The target, an arthropod fibronectin type-III domain-containing protein: MALPYSPTNLRISDVTPTSVYLSWIYDGPIEDLRYFVIQYKAKDSNSNYEEISGVSTHFYTVTKLNPYTEYEFYVLAENHAGRGPPSVPAFMTTGETGD

The starting design, a 70-residue minibinder: QRLLADGEPFRVEDLSDAEFERVRKLFIVNPGDLPSPARYPRSREELRRAIAQAGYRQARRGIVRLLREQ

A model of the two together, with the target as the first chain:
Amino acid sequence: MALPYSPTNLRISDVTPTSVYLSWIYDGPIEDLRYFVIQYKAKDSNSNYEEISGVSTHFYTVTKLNPYTEYEFYVLAENHAGRGPPSVPAFMTTGETGD
Amino acid sequence: QRLLADGEPFRVEDLSDAEFERVRKLFIVNPGDLPSPARYPRSREELRRAIAQAGYRQARRGIVRLLREQ
Repeated sequence: MALPYSPTNLRISDVTPTSVYLSWIYDGPIEDLRYFVIQYKAKDSNSNYEEISGVSTHFYTVTKLNPYTEYEFYVLAENHAGRGPPSVPAFMTTGETGD
Repeated sequence: QRLLADGEPFRVEDLSDAEFERVRKLFIVNPGDLPSPARYPRSREELRRAIAQAGYRQARRGIVRLLREQ
């Protein structure tokens, strides 16, 4: 069983100080697909990527982000053979607090 | 387009057949036991369950965005 395709067209929208909305396209076979995995972190940080697994939609709202912080995001697909290659990264700076 | 009014509750029953065909492809149906084949919802009832599992607010957001994009 081959690994899944990379998701494409990763887009970020609906940006607030602490959240972003991700959406993407997946043109690979879905019959073997388990779910999507989102990986993200503040750009240029030394930390490990944060990970959200078990995503069964072509969209997801990532919350609990730091305000006014640039993040990088990747999405990948996982099937029973394992994880496929991640998408091209998307970058977005969260909003400032409105006060 | 009434389905997209801000604050109005989203209802799967109000989707046209064409809208249903587009919206269903936003969701992957995975049974709890592996390795069942993944697929898209085949009925409005299955779509309603997928929306509930994804969380109503973010699912509504994705659906509204998709339908406004044509």

The site spans the target's strand residues Tyr21 and Phe59 to Thr61, with loop residues Asp14, Ile30 to Leu33 and Ser56 to His58. Binder Lys25 to Ile28, where the first helix gives way to a long loop, lie along target Ser56 to Phe59. The loop goes on to meet target Ile30 and Glu31, while the binder's third helix faces target Tyr21 and Thr61. Every structure and outcome here is computed, with no experimental measurement behind it.

The starting design is the first baseline, and each step is compared with the baseline of the moment.

## Step 1: positions 30 and 38

Prolines in place of the binder's loop residues Asn30 and Ala38 are predicted to be severely damaging. Asn30 loses its hydrogen bond to the backbone of target Arg34. Pro38 still touches target Glu31, but without Ala38's backbone hydrogen bond. Proline has no amide hydrogen to donate and restricts the chain, so either edit could be responsible. The baseline stays.

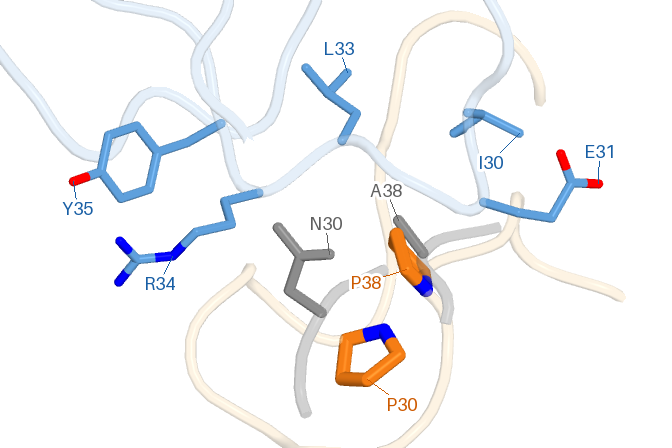
Prolines in place of binder Asn30 and Ala38 near target Glu31 and Arg34, with old side chains gray, new ones orange and target residues blue. Only one of the repeated predictions is pictured each time, with dashes for its possible hydrogen bonds; the text follows the consensus of the predictions, so the two can differ.

## Step 2: positions 39 and 58

This step puts glutamine in place of binder Arg39, in the loop, and isoleucine in place of Gln58, in the third helix. The pair is predicted to be highly damaging and is dropped. Position 39 only grazes target Ile30 either way. Ile58 keeps contact with target Phe59 but cannot make glutamine's hydrogen bond to the backbone of target Thr61, a plausible though unisolated cause.

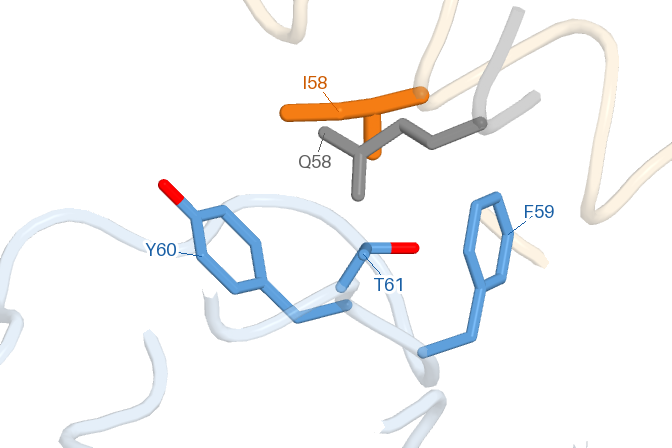
Isoleucine in place of binder Gln58, with target Phe59, Tyr60 and Thr61.

## Step 3: position 38

Tryptophan in place of binder Ala38 is predicted to be severely damaging. Alanine holds target Glu31 backbone to backbone, whereas the variant has no reliable docking arrangement. A large ring may be hard to fit where the two chains run so close. Alanine stays.

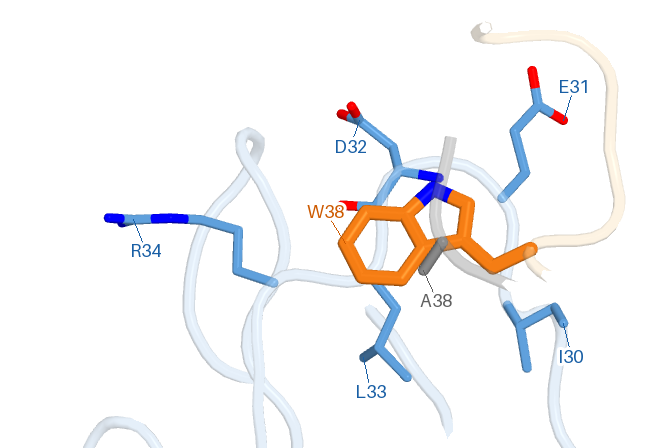
Tryptophan in place of binder Ala38, beside target Ile30 to Arg34.

## Step 4: positions 25 and 27

With methionine in place of binder Lys25 and leucine in place of Phe27, the change is predicted to be very damaging. In the baseline, the Lys25 backbone hydrogen-bonds to target His58, and Phe27 rests against target Thr57 and Phe59. The variant cannot be placed with confidence, and the two edits cannot be judged separately. Neither is kept.

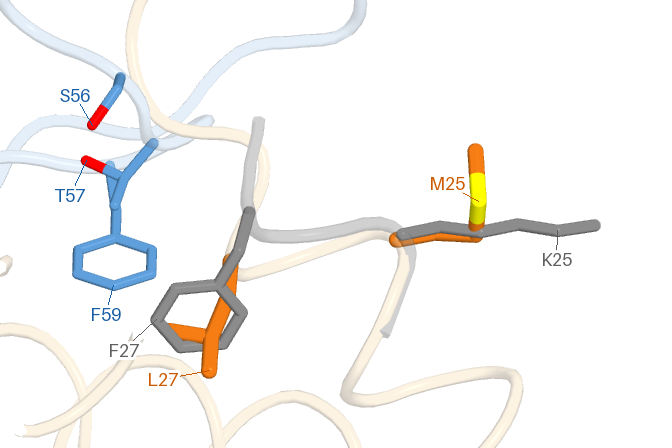
Methionine and leucine in place of binder Lys25 and Phe27, overlaid on the earlier pose near target Ser56, Thr57 and Phe59.

## Step 5: position 27

Alanine in place of binder Phe27 is predicted to be severely damaging, and no dependable pose remains. A methyl group probably covers too little of the surface that the ring occupies at target Thr57 and Phe59. The baseline is unchanged.

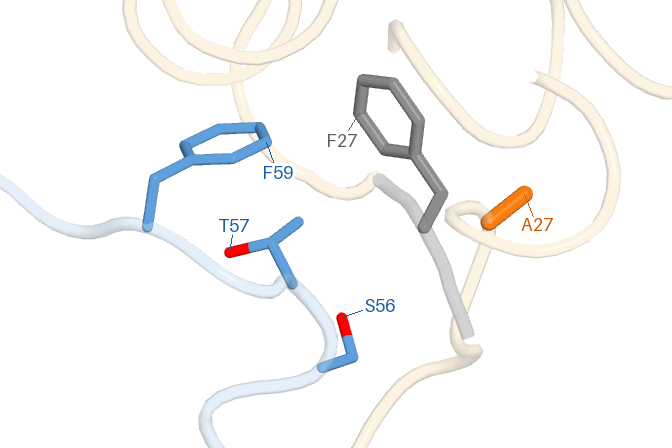
Alanine in place of binder Phe27, with target Ser56, Thr57 and Phe59.

## Step 6: position 51

Valine in place of Ile51, in the binder's second helix, is predicted to be tolerated, leaving the design about level. Neither residue makes lasting contact with the target, and valine preserves the branched, nonpolar character. With no clear gain, the edit is not carried forward.

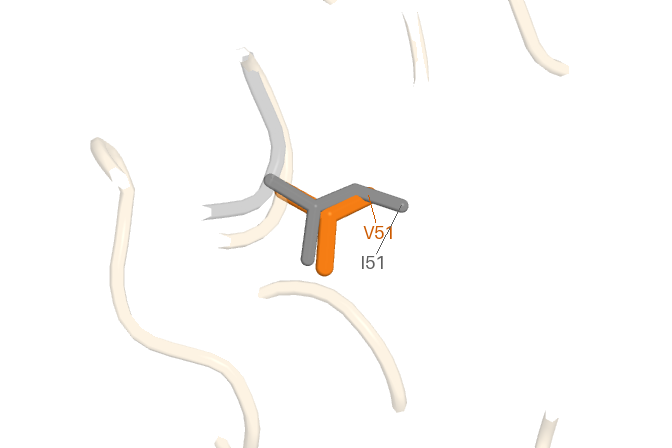
Valine in place of binder Ile51, with no target residue near enough to be drawn.

## Step 7: position 27

Asparagine in place of binder Phe27 is predicted to be highly damaging. As with alanine, the binder's placement becomes uncertain. A short, polar amide seems a poor substitute for nonpolar bulk against target Thr57 and Phe59, and the edit is discarded.

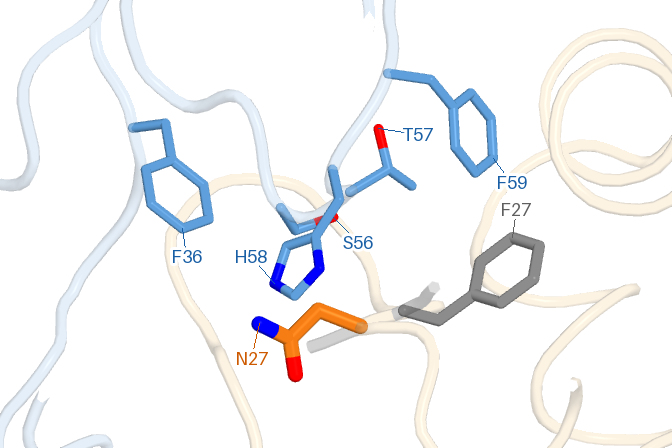
Asparagine in place of binder Phe27, near target Phe36 and Ser56 to Phe59.

## Step 8: position 58

Leucine in place of binder Gln58 is predicted to be damaging. It spreads over target Phe59, Tyr60 and Thr61, and binder Ile28 picks up target Ile30, but the hydrogen bond to the target's Thr61 backbone is gone. This single edit suggests that wider nonpolar contact does not repay the loss of that bond. Glutamine stays.

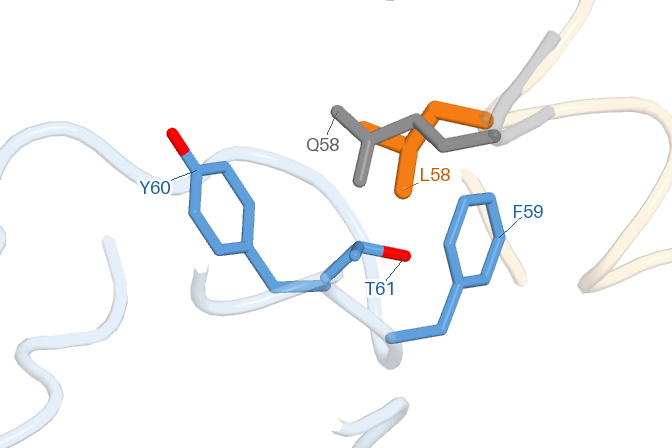
Leucine in place of binder Gln58, against target Phe59, Tyr60 and Thr61.

## Step 9: position 38

Tyrosine in place of binder Ala38 is predicted to be severely damaging. The backbone bond to target Glu31 survives and the ring reaches target Leu33 and Arg34, while binder Ile28 trades target His58 for Ile30. These contacts do not explain so large a drop, though the bulk may strain the loop. The baseline holds.

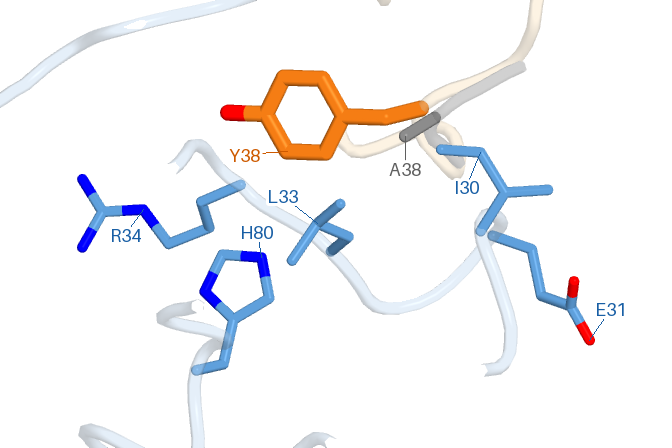
Tyrosine in place of binder Ala38, among target Ile30, Glu31, Leu33, Arg34 and His80.

## Step 10: positions 28 and 36

Two binder loop edits, valine in place of Ile28 and aspartate in place of Ser36, are together predicted to be damaging. Val28 keeps the backbone bond to target Ser56 but loses isoleucine's packing against Leu33, Phe36, Ser56 and His58 of the target. Asp36 gives up serine's faint contact with target Glu31, perhaps through charge repulsion. Farther off, binder Arg61 loses target Asp14 and Tyr21, and binder Gly62 loses its bond to that tyrosine. Both edits are dropped.

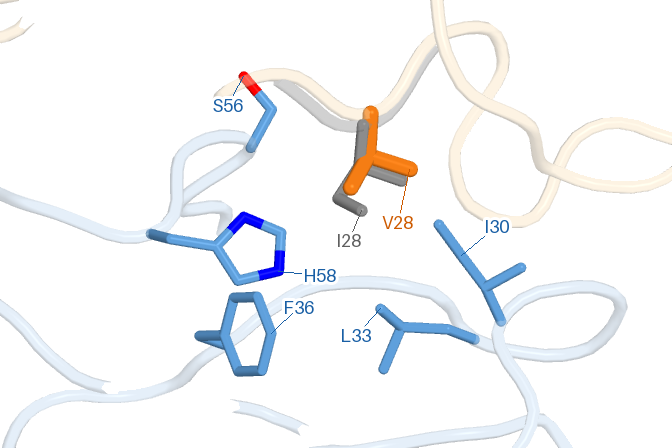
Valine in place of binder Ile28, with target Ile30, Leu33, Phe36, Ser56 and His58.

## Step 11: positions 28 and 35

Leucine in place of binder Ile28, combined with phenylalanine in place of Pro35, is predicted to be damaging. Leu28 retains target Leu33 and the Ser56 backbone bond, but exchanges target Phe36 and His58 for Ile30. Binder Gly62 loses its bond to target Tyr21. Position 35 has no persistent target contact either way, although removing a proline could loosen the loop. The cause is unresolved, and the baseline stays.

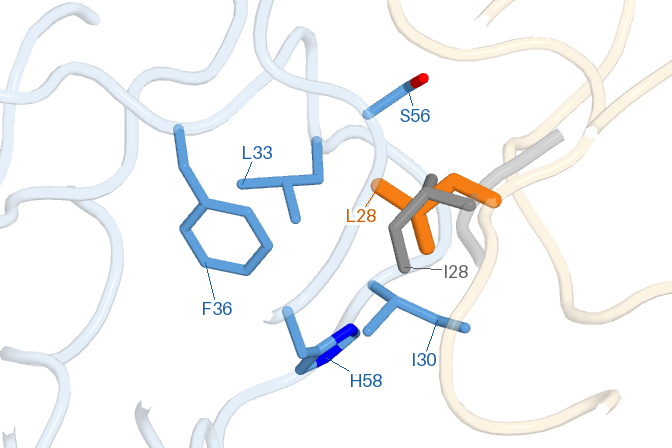
Leucine in place of binder Ile28, near target Ile30, Leu33, Phe36, Ser56 and His58.

## Step 12: positions 58 and 61

The binder's third helix takes phenylalanine in place of Gln58 and leucine in place of Arg61, which is predicted to be very damaging. Phe58 lies against target Thr57, Phe59 and Tyr60, and Leu61 against target Tyr21. Both positions lose their hydrogen bonds to target Thr61, the salt bridge to target Asp14 disappears, and binder Gly62 lets go of target Tyr21. Losing Gln58 is costly alone, so position 61 need not be at fault. Neither edit is kept.

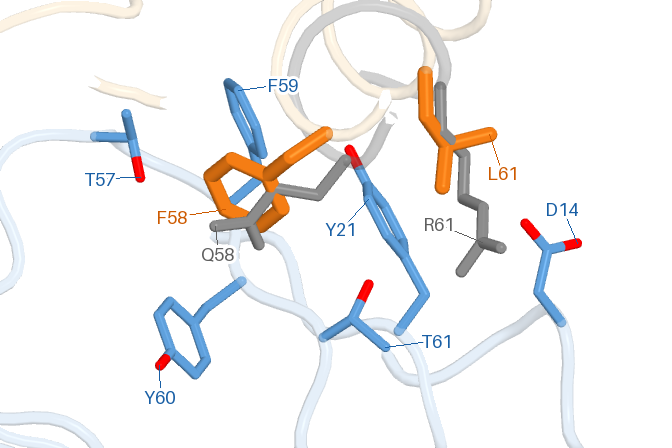
Phenylalanine and leucine in place of binder Gln58 and Arg61, with target Asp14, Tyr21, Thr57 and Phe59 to Thr61.

## Step 13: position 27

Methionine in place of binder Phe27 is predicted to be advantageous. It keeps target Thr57, though not Phe59, and the interface shifts. Binder Tyr40 gains target His58 as binder Ile28 leaves it, and binder Arg61 settles against target Thr61, giving up Asp14 and Tyr21. A long, flexible, unbranched side chain may supply the cover that alanine and asparagine lack while letting the binder seat differently. This design becomes the baseline.

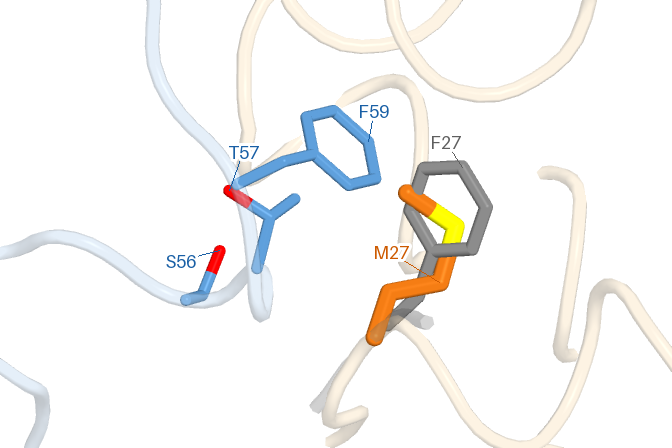
Methionine in place of binder Phe27, beside target Ser56, Thr57 and Phe59.

## Step 14: position 58

On the Met27 baseline, arginine in place of binder Gln58 is predicted to be severely damaging. Glutamine now sits against target Tyr60 and Thr61, still bonded to the latter's backbone, while the variant finds no trustworthy pose. Arginine can also donate hydrogen bonds, so glutamine's length and neutrality probably matter too. The edit is dropped.

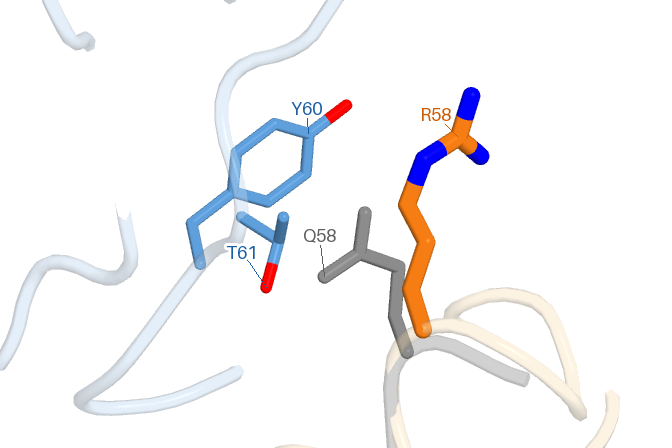
Arginine in place of binder Gln58, with target Tyr60 and Thr61.

## Step 15: position 59

Aspartate in place of Ala59, in the binder's third helix, is predicted to be highly damaging. Alanine only brushes target Phe59, yet the variant's docking is uncertain. A carboxylate may be unwelcome beside that ring, and aspartate also supports a helix less well. Alanine remains.

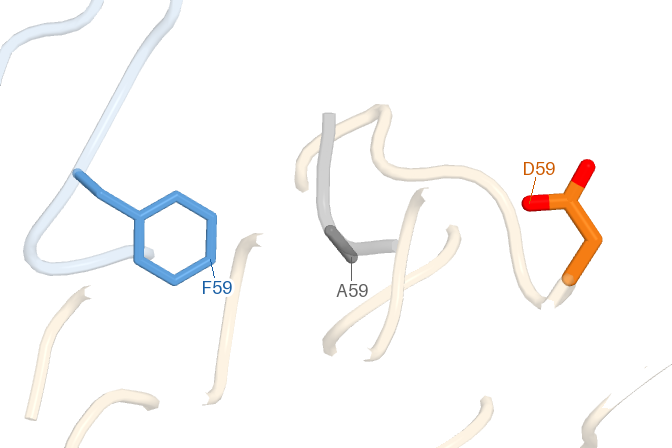
Aspartate in place of binder Ala59, overlaid on the earlier pose beside target Phe59.

## Step 16: positions 38 and 54

Leucine in place of binder Ala38 and tryptophan in place of Ala54, in the second helix, are jointly predicted to be severely damaging. In the baseline, Ala38 bonds to the backbone of target Glu31 and Ala54 skims target Ser56 and Thr57. The variant has no well-defined placement. Crowding at either position could account for this, and both alanines stay.

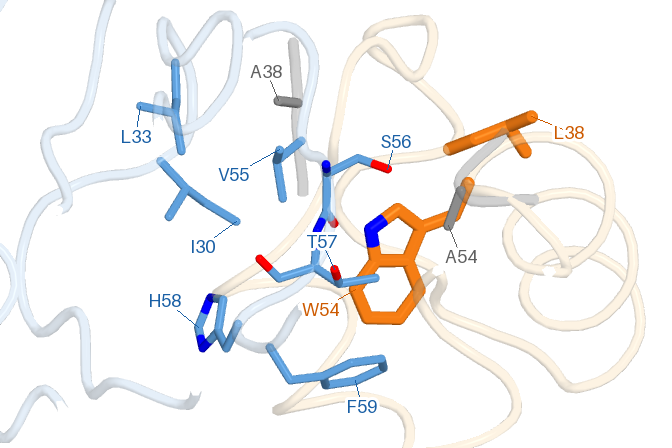
Leucine and tryptophan in place of binder Ala38 and Ala54, overlaid on the earlier pose near target Ile30, Leu33 and Val55 to Phe59.

## Step 17: positions 37 and 61

Serine in place of binder Pro37, together with isoleucine in place of Arg61, is predicted to be advantageous. Proline merely rests against target Glu31, whereas Ser37, whose backbone has an amide hydrogen, forms a backbone hydrogen bond with it. Ile61 gives up arginine's bond to target Thr61 for nonpolar contact with target Tyr21. New hydrogen bonds also link binder Ser36 to target Asp32 and binder Tyr40 to target His58. A better-anchored loop and a covered aromatic ring could both contribute, and neither edit is tested alone. Both enter the baseline.

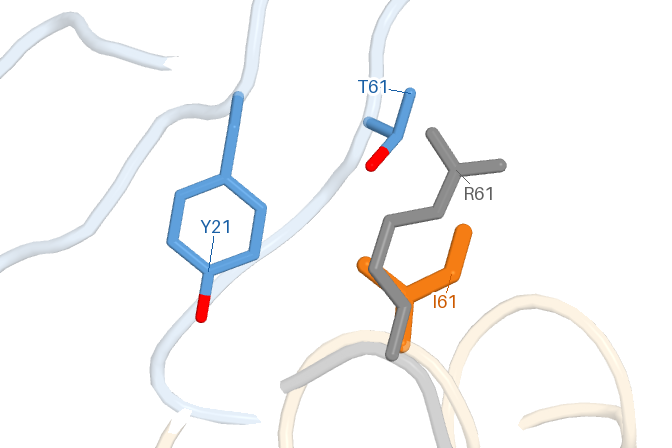
Isoleucine in place of binder Arg61, with target Tyr21 and Thr61.

## Step 18: positions 27 and 58

Phenylalanines in place of binder Met27 and Gln58 are predicted to be very damaging. Position 27 touches target Thr57 and Phe59 with either residue, methionine having regained the latter in this baseline. Phe58 meets target Phe59 and Thr61 without the hydrogen bond to the Thr61 backbone. Binder Ile28 gains target Ile30 and Phe36, but binder Tyr40 loses target His58 altogether. Earlier steps cast suspicion on both edits, and neither is kept.

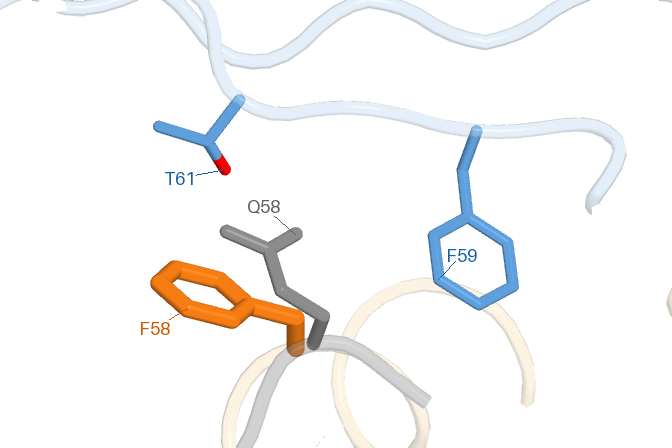
Phenylalanine in place of binder Gln58 near target Phe59 and Thr61, with the old binder overlaid on the new pose.

## The final design

The best design comes from step 17 and carries Met27, Ser37 and Ile61. Together these edits are predicted to be strongly advantageous relative to the start, and the modelled interface is confident.

Its sequence: QRLLADGEPFRVEDLSDAEFERVRKLMIVNPGDLPSSARYPRSREELRRAIAQAGYRQARIGIVRLLREQ

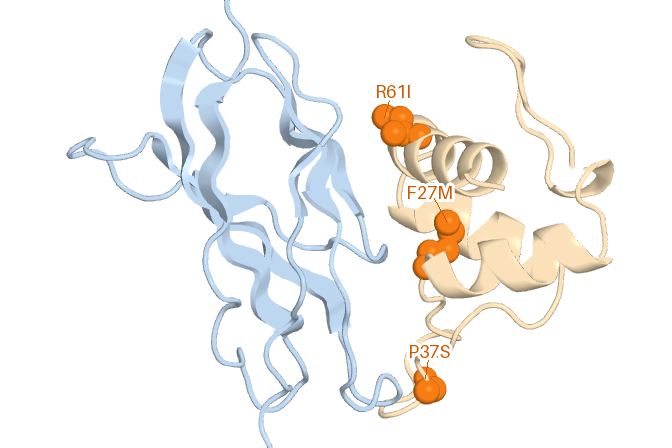
The whole final complex, with the target pale blue, the binder pale orange and the side chains that differ from the start as orange spheres.

## What the target wants

The predictions favor a binder anchored by backbone hydrogen bonds, from its Leu26 to target His58, its Ile28 to target Ser56, and its Ser37 and Ala38 to target Glu31. Binder Ser36 and Tyr40 add bonds to target Asp32 and His58.

Among the binder's side chains, they favor a long nonpolar one at 27, best methionine, over target Thr57 and Phe59, and isoleucine at 28 against target Leu33, although its replacements come only in paired edits. Position 58 does best with glutamine, whose amide reaches the target's Thr61 backbone. Isoleucine at 61, favored together with Ser37, lies against target Tyr21. Binder Arg65 also touches that ring, hydrogen-bonds to target Ser13 and forms a salt bridge with target Asp14.

The predictions argue against anything larger than alanine at binder position 38, short or polar residues at 27, aspartate at 59, and nonpolar residues or arginine at 58. At positions 38 and 58, added bulk fares poorly even when it touches more of the target.